The binder covered a patch of the ninG protein made of short helical stretches and neighbouring loops, where aromatic and aliphatic side chains lay among several arginines.

Target sequence: MPKRKKSVRSLIKKLDKVFSEFTRKKGAIDGTEKCVTCGVRRPWKELQCGHFISRRHASVRFDSRNVAPQCARCNVFRYGEQYLFGKYVDDTYGVGTADALFEKSRESKKWSIPELEELIEHYNKLNNLDAMKTR

Starting binder sequence: SREKDELVAMAKRMVRDWRRKINNDEELEEVYRRVQHFLDNLDPDFWEPRQKRILQRLKRQAEELFVRVRRKVLRERRRRGQ

The two are predicted to dock like this:
Amino acid sequence: MPKRKKSVRSLIKKLDKVFSEFTRKKGAIDGTEKCVTCGVRRPWKELQCGHFISRRHASVRFDSRNVAPQCARCNVFRYGEQYLFGKYVDDTYGVGTADALFEKSRESKKWSIPELEELIEHYNKLNNLDAMKTR
Amino acid sequence: SREKDELVAMAKRMVRDWRRKINNDEELEEVYRRVQHFLDNLDPDFWEPRQKRILQRLKRQAEELFVRVRRKVLRERRRRGQ
């Protein structure tokens, strides 16, 4: 009996993981990073990958402008701190970016296996930059 | 950590409060948004094994509440022409 085959659903879960790791890690200094909505500083592994527009929207799920490190209190228990998150998005990427992400979220996106595999490889590479010292 | 234990306690209270509101038809649109947000943003890799088991139980409870509140909200919207 064959084992579970690769699927779009399984690749999306894999991409979620590596994309979240990169998002929380990329700006870390001495292993710590700030929650973009409340400013608390935590080890990056203790932060979550907050989404400005919900992960349910495939078109923006892996858009780097749509995500940022957030503490669990802001992300889960303060419902994402959406007002502050939107201000962060516009402050970081330019006025109107939050609105553009909302409009983009209305578009359909069907991820293909090749697209997902390319992104997974891309973020795996970025997450392992320190490990790129092989030799 | 103590902070993660406090967050679990908050999650328990949120789920209990959502169940009460859903049972009593209170604030159904807001509860619908909040339950969906909770389910969308649970990160299993954030929690330590101790909290993970409790949160998996809360997740299943929230999933049941989501089905219930979504049905009630959609019925209310149809009754109001929305």
């Amino acid at each position: 009996m064959p084992k579970r085959k690769k699927s779009v659903r399984s690749l999306i879960k894999k991409l979620d993981k590596v994309f979240s790791e990169f998002t929380r890690k990329k700006g870390a200094i001495d292993g710590t990073e700030k929650c973009v909505t409340c400013g608390v500083r935590r080890p990056w592994k203790e932060l979550q990958c907050g989404h400005f527009i919900s992960r349910r929207h495939a078109s923006v799920r892996f858009d780097s402008r749509n995500v940022a490190p957030q503490c669990a209190r802001c992300n889960v228990f303060r419902y994402g701190e959406q007002y502050l998150f939107g201000k962060y998005v516009d402050d970081t990427y330019g006025v109107g970016t939050a609105d553009a992400l909302f409009e983009k979220s209305r578009e359909s996106k069907k991820w293909s296996i090749p697209e997902l595999e390319e992104l997974i490889e891309h973020y795996n590479k970025l997450n392992n930059l320190d490990a790129m010292k092989t030799r | 950590s103590r902070e993660k234990d406090e967050l679990v306690a908050m999650a328990k209270r949120m789920v209990r409060d959502w169940r009460r509101k859903i049972n009593n038809d209170e604030e159904l649109e807001e509860v619908y948004r909040r339950v969906q947000h909770f389910l969308d943003n649970l990160d299993p890799d954030f929690w330590e094994p101790r909290q993970k088991r409790i949160l998996q139980r809360l997740k299943r409870q929230a999933e049941e509440l989501f089905v219930r509140v979504r049905r009630k909200v959609l019925r209310e919207r149809r009754r109001r022409g929305q």

The binder met this surface with its first two helices and the loop after the second. All structures and outcomes here were computed, and none had experimental support.

## Round 1: M10D

The M10D variant was built from the starting design and was predicted to bind neither more nor less strongly. In helix 1, M10 had rested against target F77, whereas the aspartate formed a salt bridge with target R73. Binder M14 also lost touch with target Y79. The new charge pair may have offset the lost packing, and M10 stayed.

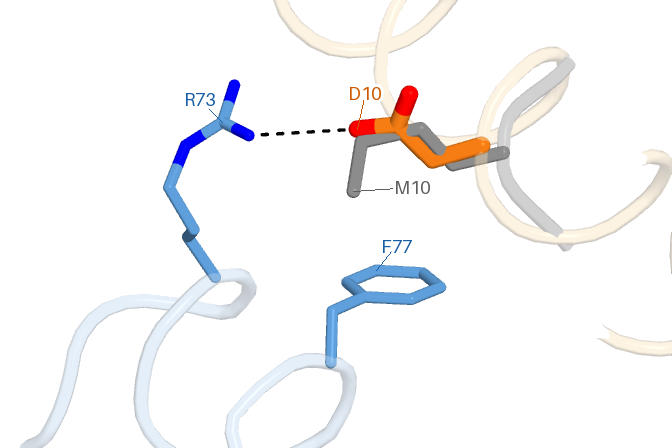
M10D beside target R73 and F77, with the old side chain gray, the new one orange and target residues blue. Each close-up shows one of several predicted models, with close polar atoms joined by dashes; the discussion ignores those that don't recur across predictions.

## Round 2: R34S

My read on R34S, from the prediction, was a probable loss in affinity. Both arginine and serine touched target Y79 from helix 2, but the short serine presumably covered less of the ring, and it carried no charge.

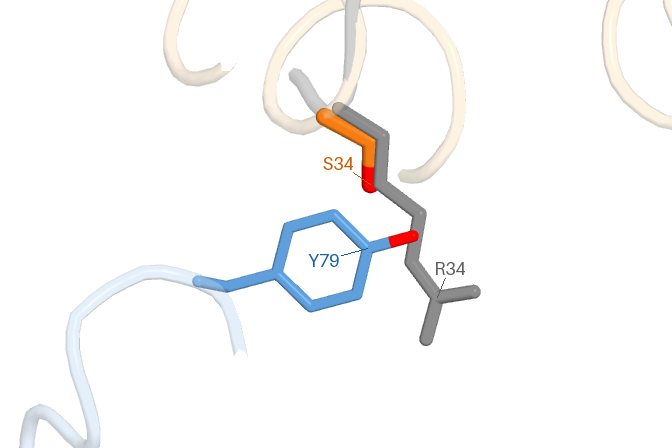
R34S beside target Y79.

## Round 3: D40L/F46T

The D40L/F46T variant showed much better predicted binding and became the running best. In helix 2, D40 had hydrogen-bonded to target S54 and R55 and formed a salt bridge with R56. Leucine kept only the backbone hydrogen bond to R55. In the loop, F46 had lain against target E46, Q48 and A72, while threonine made no lasting contact.

Elsewhere, binder W18, L42 and W47 gained packing against target Y79, V76 and F77, respectively. The binder may have settled more closely onto these hydrophobic residues, though neither replacement could be credited alone.

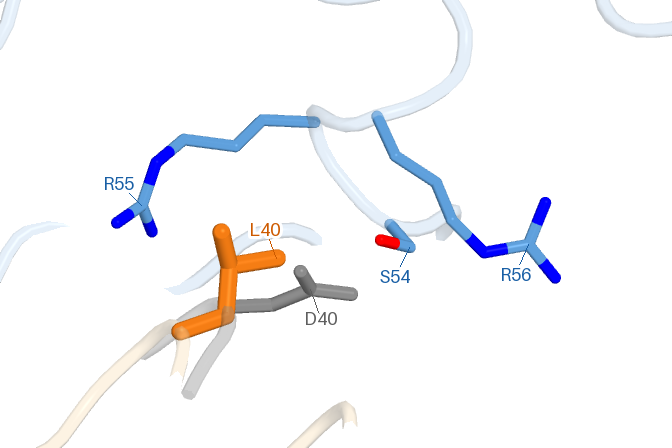
D40L beside target S54, R55 and R56.

## Round 4: L55M

L55M, applied to the running best, yielded a looser binder in the model. Binder L55, in helix 3, had no persistent target contact. Methionine reached target F77, and binder N41 gained a contact with target N75. These additions did not explain the loss.

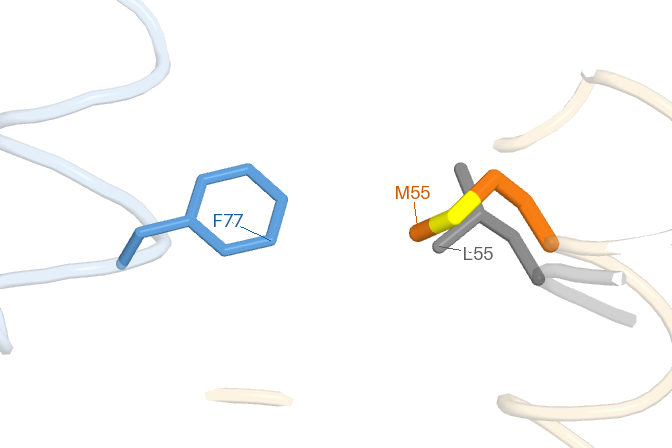
Binder L55M beside target F77.

## Round 5: E6D

The E6D variant, built from the running best, was predicted to be about equally strong and was not kept. In helix 1, E6 had formed a salt bridge with target R73, which the shorter aspartate did not maintain. That bridge seemed dispensable, at least with the negative charge still present.

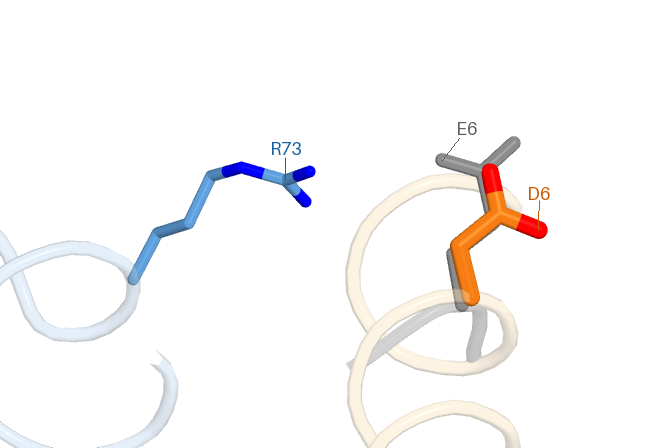
E6D beside target R73.

## Round 6: W47Y

For W47Y, the prediction read as a probable gain in affinity, and the variant became the running best. Both rings packed against target F77 from the binder's loop. The smaller tyrosine may have fitted more comfortably, although the contacts did not distinguish them.

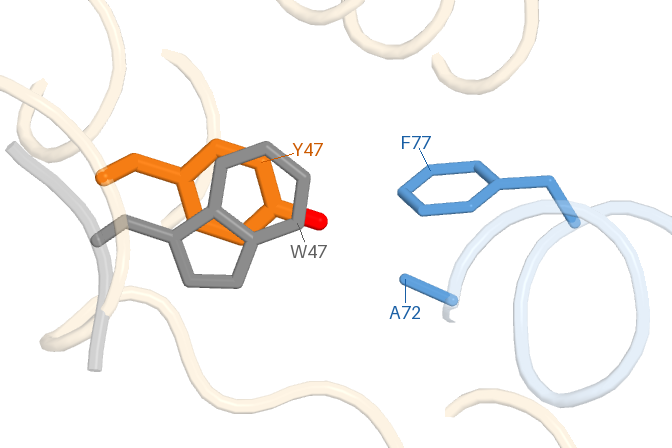
W47Y beside target A72 and F77.

## Round 7: D5R/L7N

The D5R/L7N variant showed far poorer predicted binding. In helix 1, position 5 made no stable target contact with either side chain. L7 had packed against target R73 and F77, but asparagine kept only F77, and binder N41 lost a hydrogen bond to target R55. A polar amide plausibly suited this hydrophobic spot poorly, but the charge reversal could also have contributed.

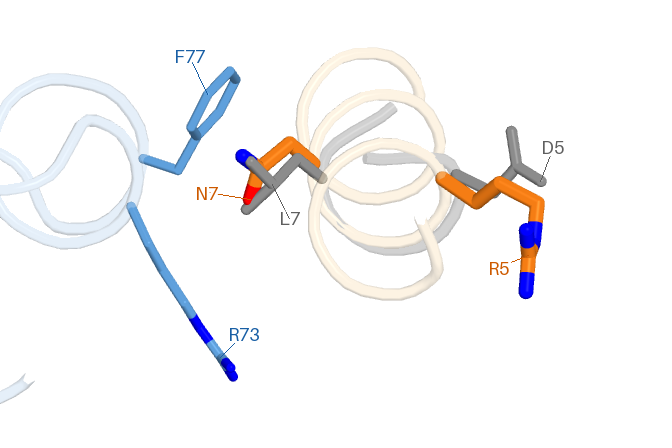
D5R/L7N with target R73 and F77.

## Round 8: R34K

R34K yielded a binder computed to be equivalent to the running best, so arginine stayed. Lysine lay against target Y79 just as arginine had. Together with the serine result, this suggested that a long, positively charged side chain suited the position.

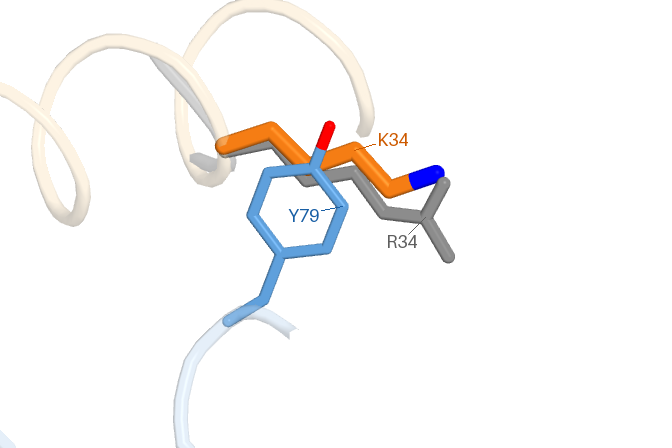
R34K beside target Y79.

## Round 9: L7W/F38W

Built from the running best, L7W/F38W was by far the weaker binder in the prediction. W7 kept leucine's contacts with target R73 and F77 and added A72. In helix 2, F38 had touched target V76 and F77, while W38 touched only V76. The two large rings may have crowded the interface, but their effects could not be separated.

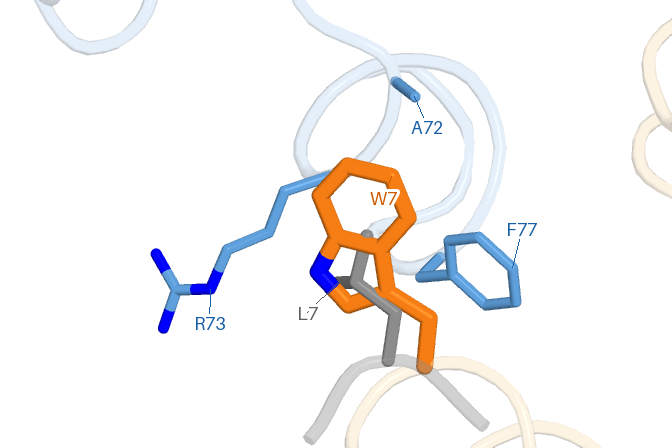
L7W beside target A72, R73 and F77.

## Round 10: L42F

I read the L42F prediction as a large probable loss in affinity. In the loop, binder L42 had packed against target V76, and phenylalanine reached F77 as well. The extra contact did not account for the result; perhaps the rigid ring fitted badly in a space suited to leucine.

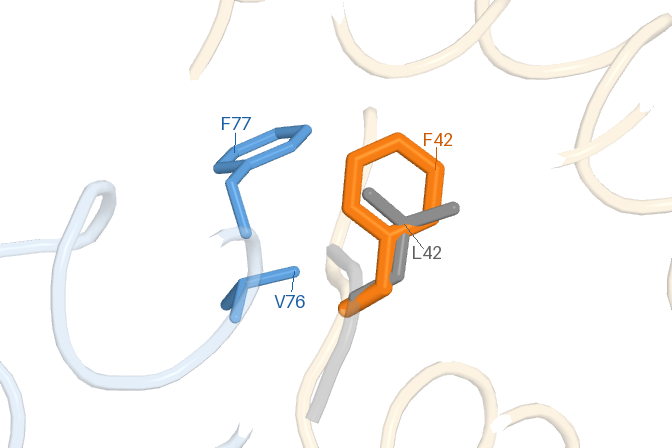
Binder L42F beside target V76 and F77.

## Round 11: M10L

The M10L variant showed poorer modelled binding. Leucine contacted target F77, as methionine had, so the contacts left the drop unexplained. Because aspartate had been tolerated earlier, hydrophobicity alone was unlikely to be what this position needed.

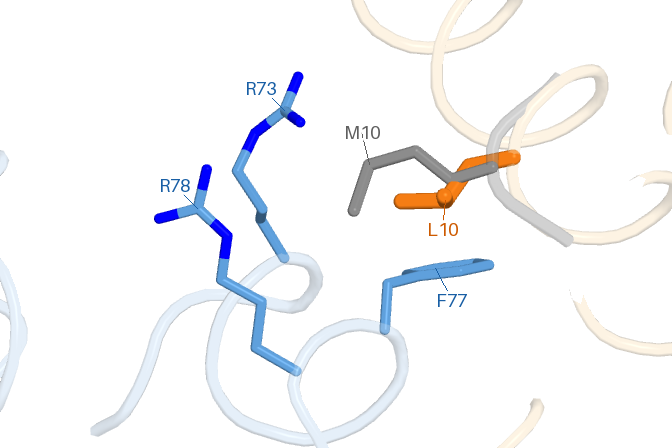
M10L beside target R73, F77 and R78.

## Round 12: H37N

H37N produced what was expected to be a looser binder. From helix 2, H37 had hydrogen-bonded to the backbone of target N75 and G80 while lying against Y79. Asparagine kept the N75 bond and the Y79 contact but missed G80. Binder F38 also lost target F77, although binder N41 gained contact with N75. The histidine ring seemed better shaped to bridge the two backbone sites.

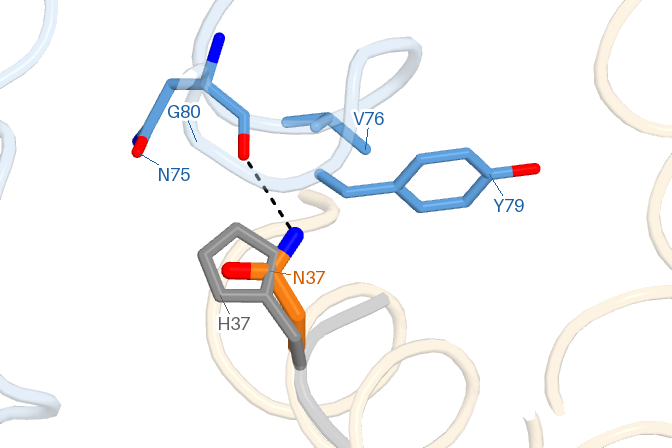
H37N beside target N75, V76, Y79 and G80.

## Round 13: E6S

The E6S variant, made from the running best, was predicted to be much weaker. Serine only grazed target R73, glutamate's salt-bridge partner. Aspartate had lost that bridge without penalty, so the more likely cause was removal of negative charge near an arginine-rich surface.

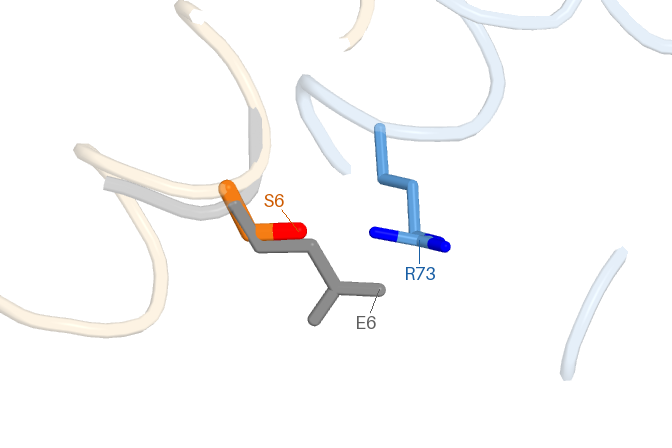
E6S beside target R73.

## Round 14: L40W

My reading of L40W was a probable steep fall in predicted affinity. Tryptophan still packed against target R55 but lacked leucine's backbone hydrogen bond to it. Binder H37 lost its bond to target G80, F38 its contact with F77, and N41 its bond to R55. New contacts from H37 to target N75 and from N41 to target Q48 suggested that the bulky ring had shifted helix 2.

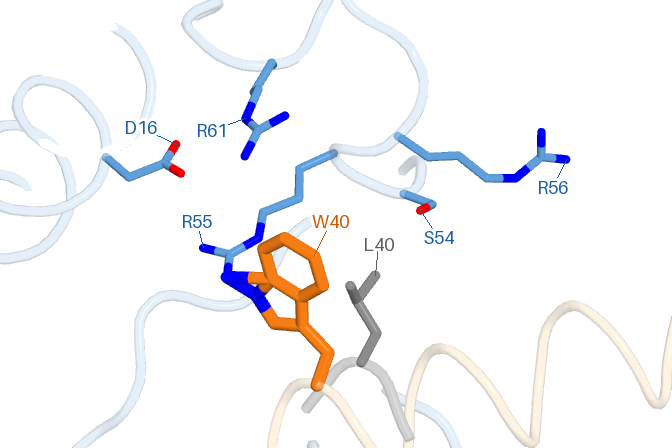
L40W with target D16, S54, R55, R56 and R61.

## Round 15: F38Y

The F38Y variant showed weaker computed binding. Tyrosine kept phenylalanine's contacts with target V76 and F77. Its hydroxyl may have been the problem, since burying a polar group without a hydrogen-bond partner is costly.

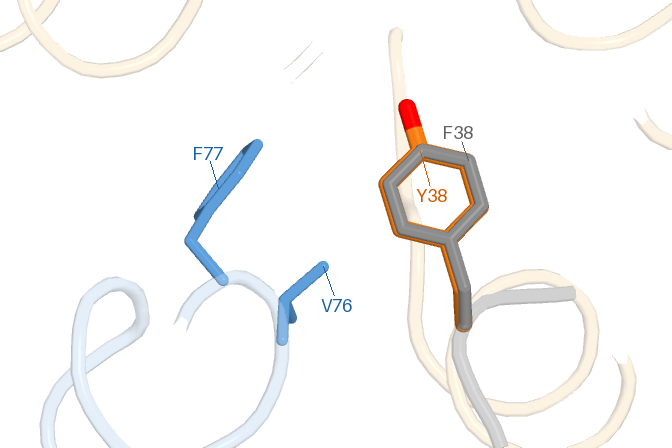
F38Y beside target V76 and F77.

## Round 16: W18V

W18V, applied to the running best, yielded a far looser binder by prediction. W18 had packed against target Y79 from helix 1. The valine variant could not be placed reliably on the target, so its contacts were unknown. The broad indole ring may have supported both Y79 packing and the binder's own fold.

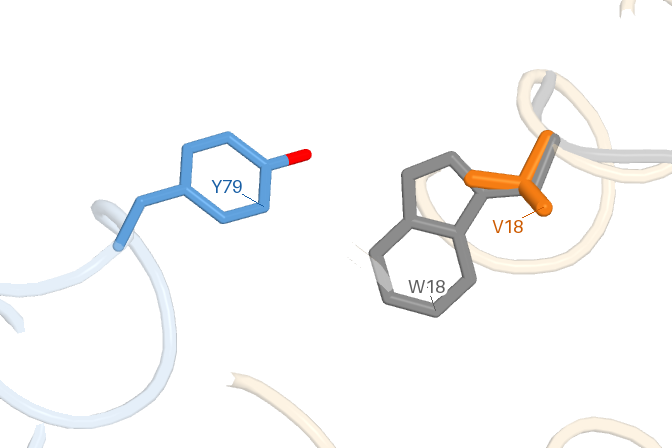
W18V beside target Y79, with the variant laid onto the earlier design's pose.

## Round 17: H37S

Built from the running best, H37S came out as the weaker binder in the model. Serine lost both of histidine's hydrogen bonds to the target backbone and hardly reached Y79, while binder N41 lost its bond to target R55. Like asparagine, it appeared too small to span the site.

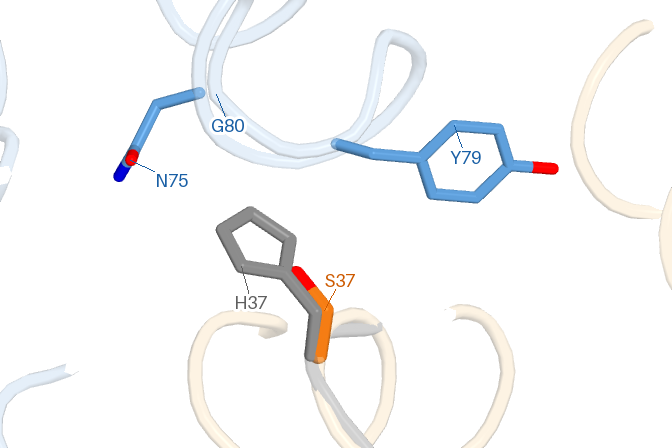
H37S beside target N75, Y79 and G80.

## Round 18: M14N

M14N read as a probable gain in predicted affinity and became the running best. In helix 1, methionine had packed against target F77 and Y79. Asparagine stayed against Y79 and hydrogen-bonded both to it and to the backbone of F77. Binder R33 gained a bond to the Y79 backbone, and H37 an additional one to target N75. The amide probably helped by satisfying polar groups that methionine could not.

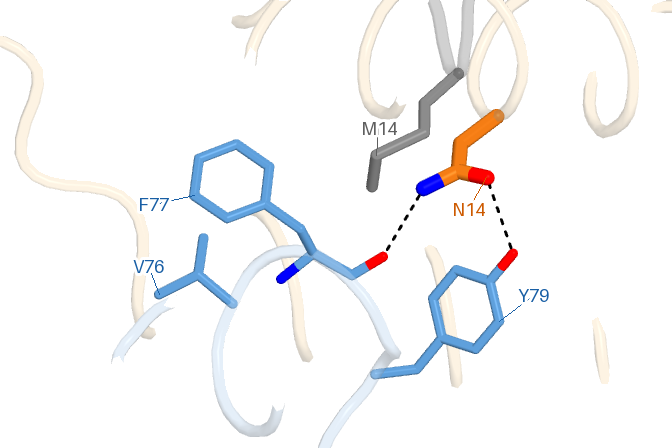
M14N beside target V76, F77 and Y79.

## What this target wanted

The best design overall carried M14N/D40L/F46T/W47Y. It was predicted to bind far better than the start, with a confidently modelled interface.

Final binder sequence: SREKDELVAMAKRNVRDWRRKINNDEELEEVYRRVQHFLLNLDPDTYEPRQKRILQRLKRQAEELFVRVRRKVLRERRRRGQ

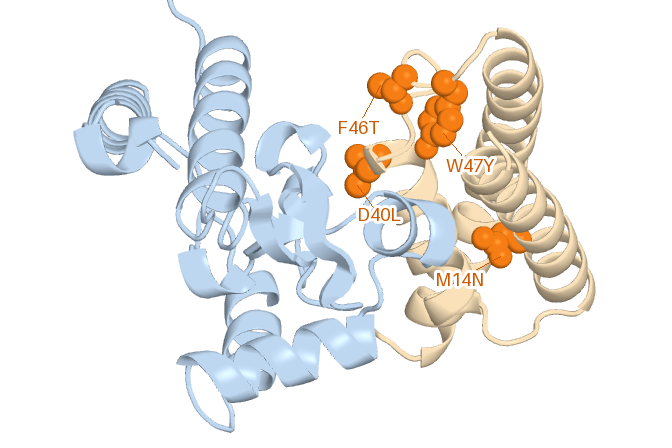
The final complex, with the target pale blue, the binder pale orange and side chains that differ from the start as orange spheres.

The predictions favored a closely fitted hydrophobic cover over target V76 and F77, supplied by binder L7, M10, A11, F38, L42 and Y47. Around target Y79, they favored a large aromatic at binder position 18 and a long, positive side chain at 34. Polar groups did well where they had precise partners, with binder N14 reaching target F77 and Y79, and H37 bridging the backbone of N75 and G80. An acidic residue was preferred at binder position 6, even without a lasting salt bridge. Leucine at 40, beside target R55, and threonine at 46 were favored as a pair.

The predictions argued against extra bulk at binder positions 40 and 42, a hydroxyl on the ring at 38, much smaller side chains at 18, 34 or 37, and the M10L and L55M replacements. Both double replacements involving L7 also fared badly. Touching more target residues was a poor guide on its own, and the shape and chemistry of each contact appeared to matter more.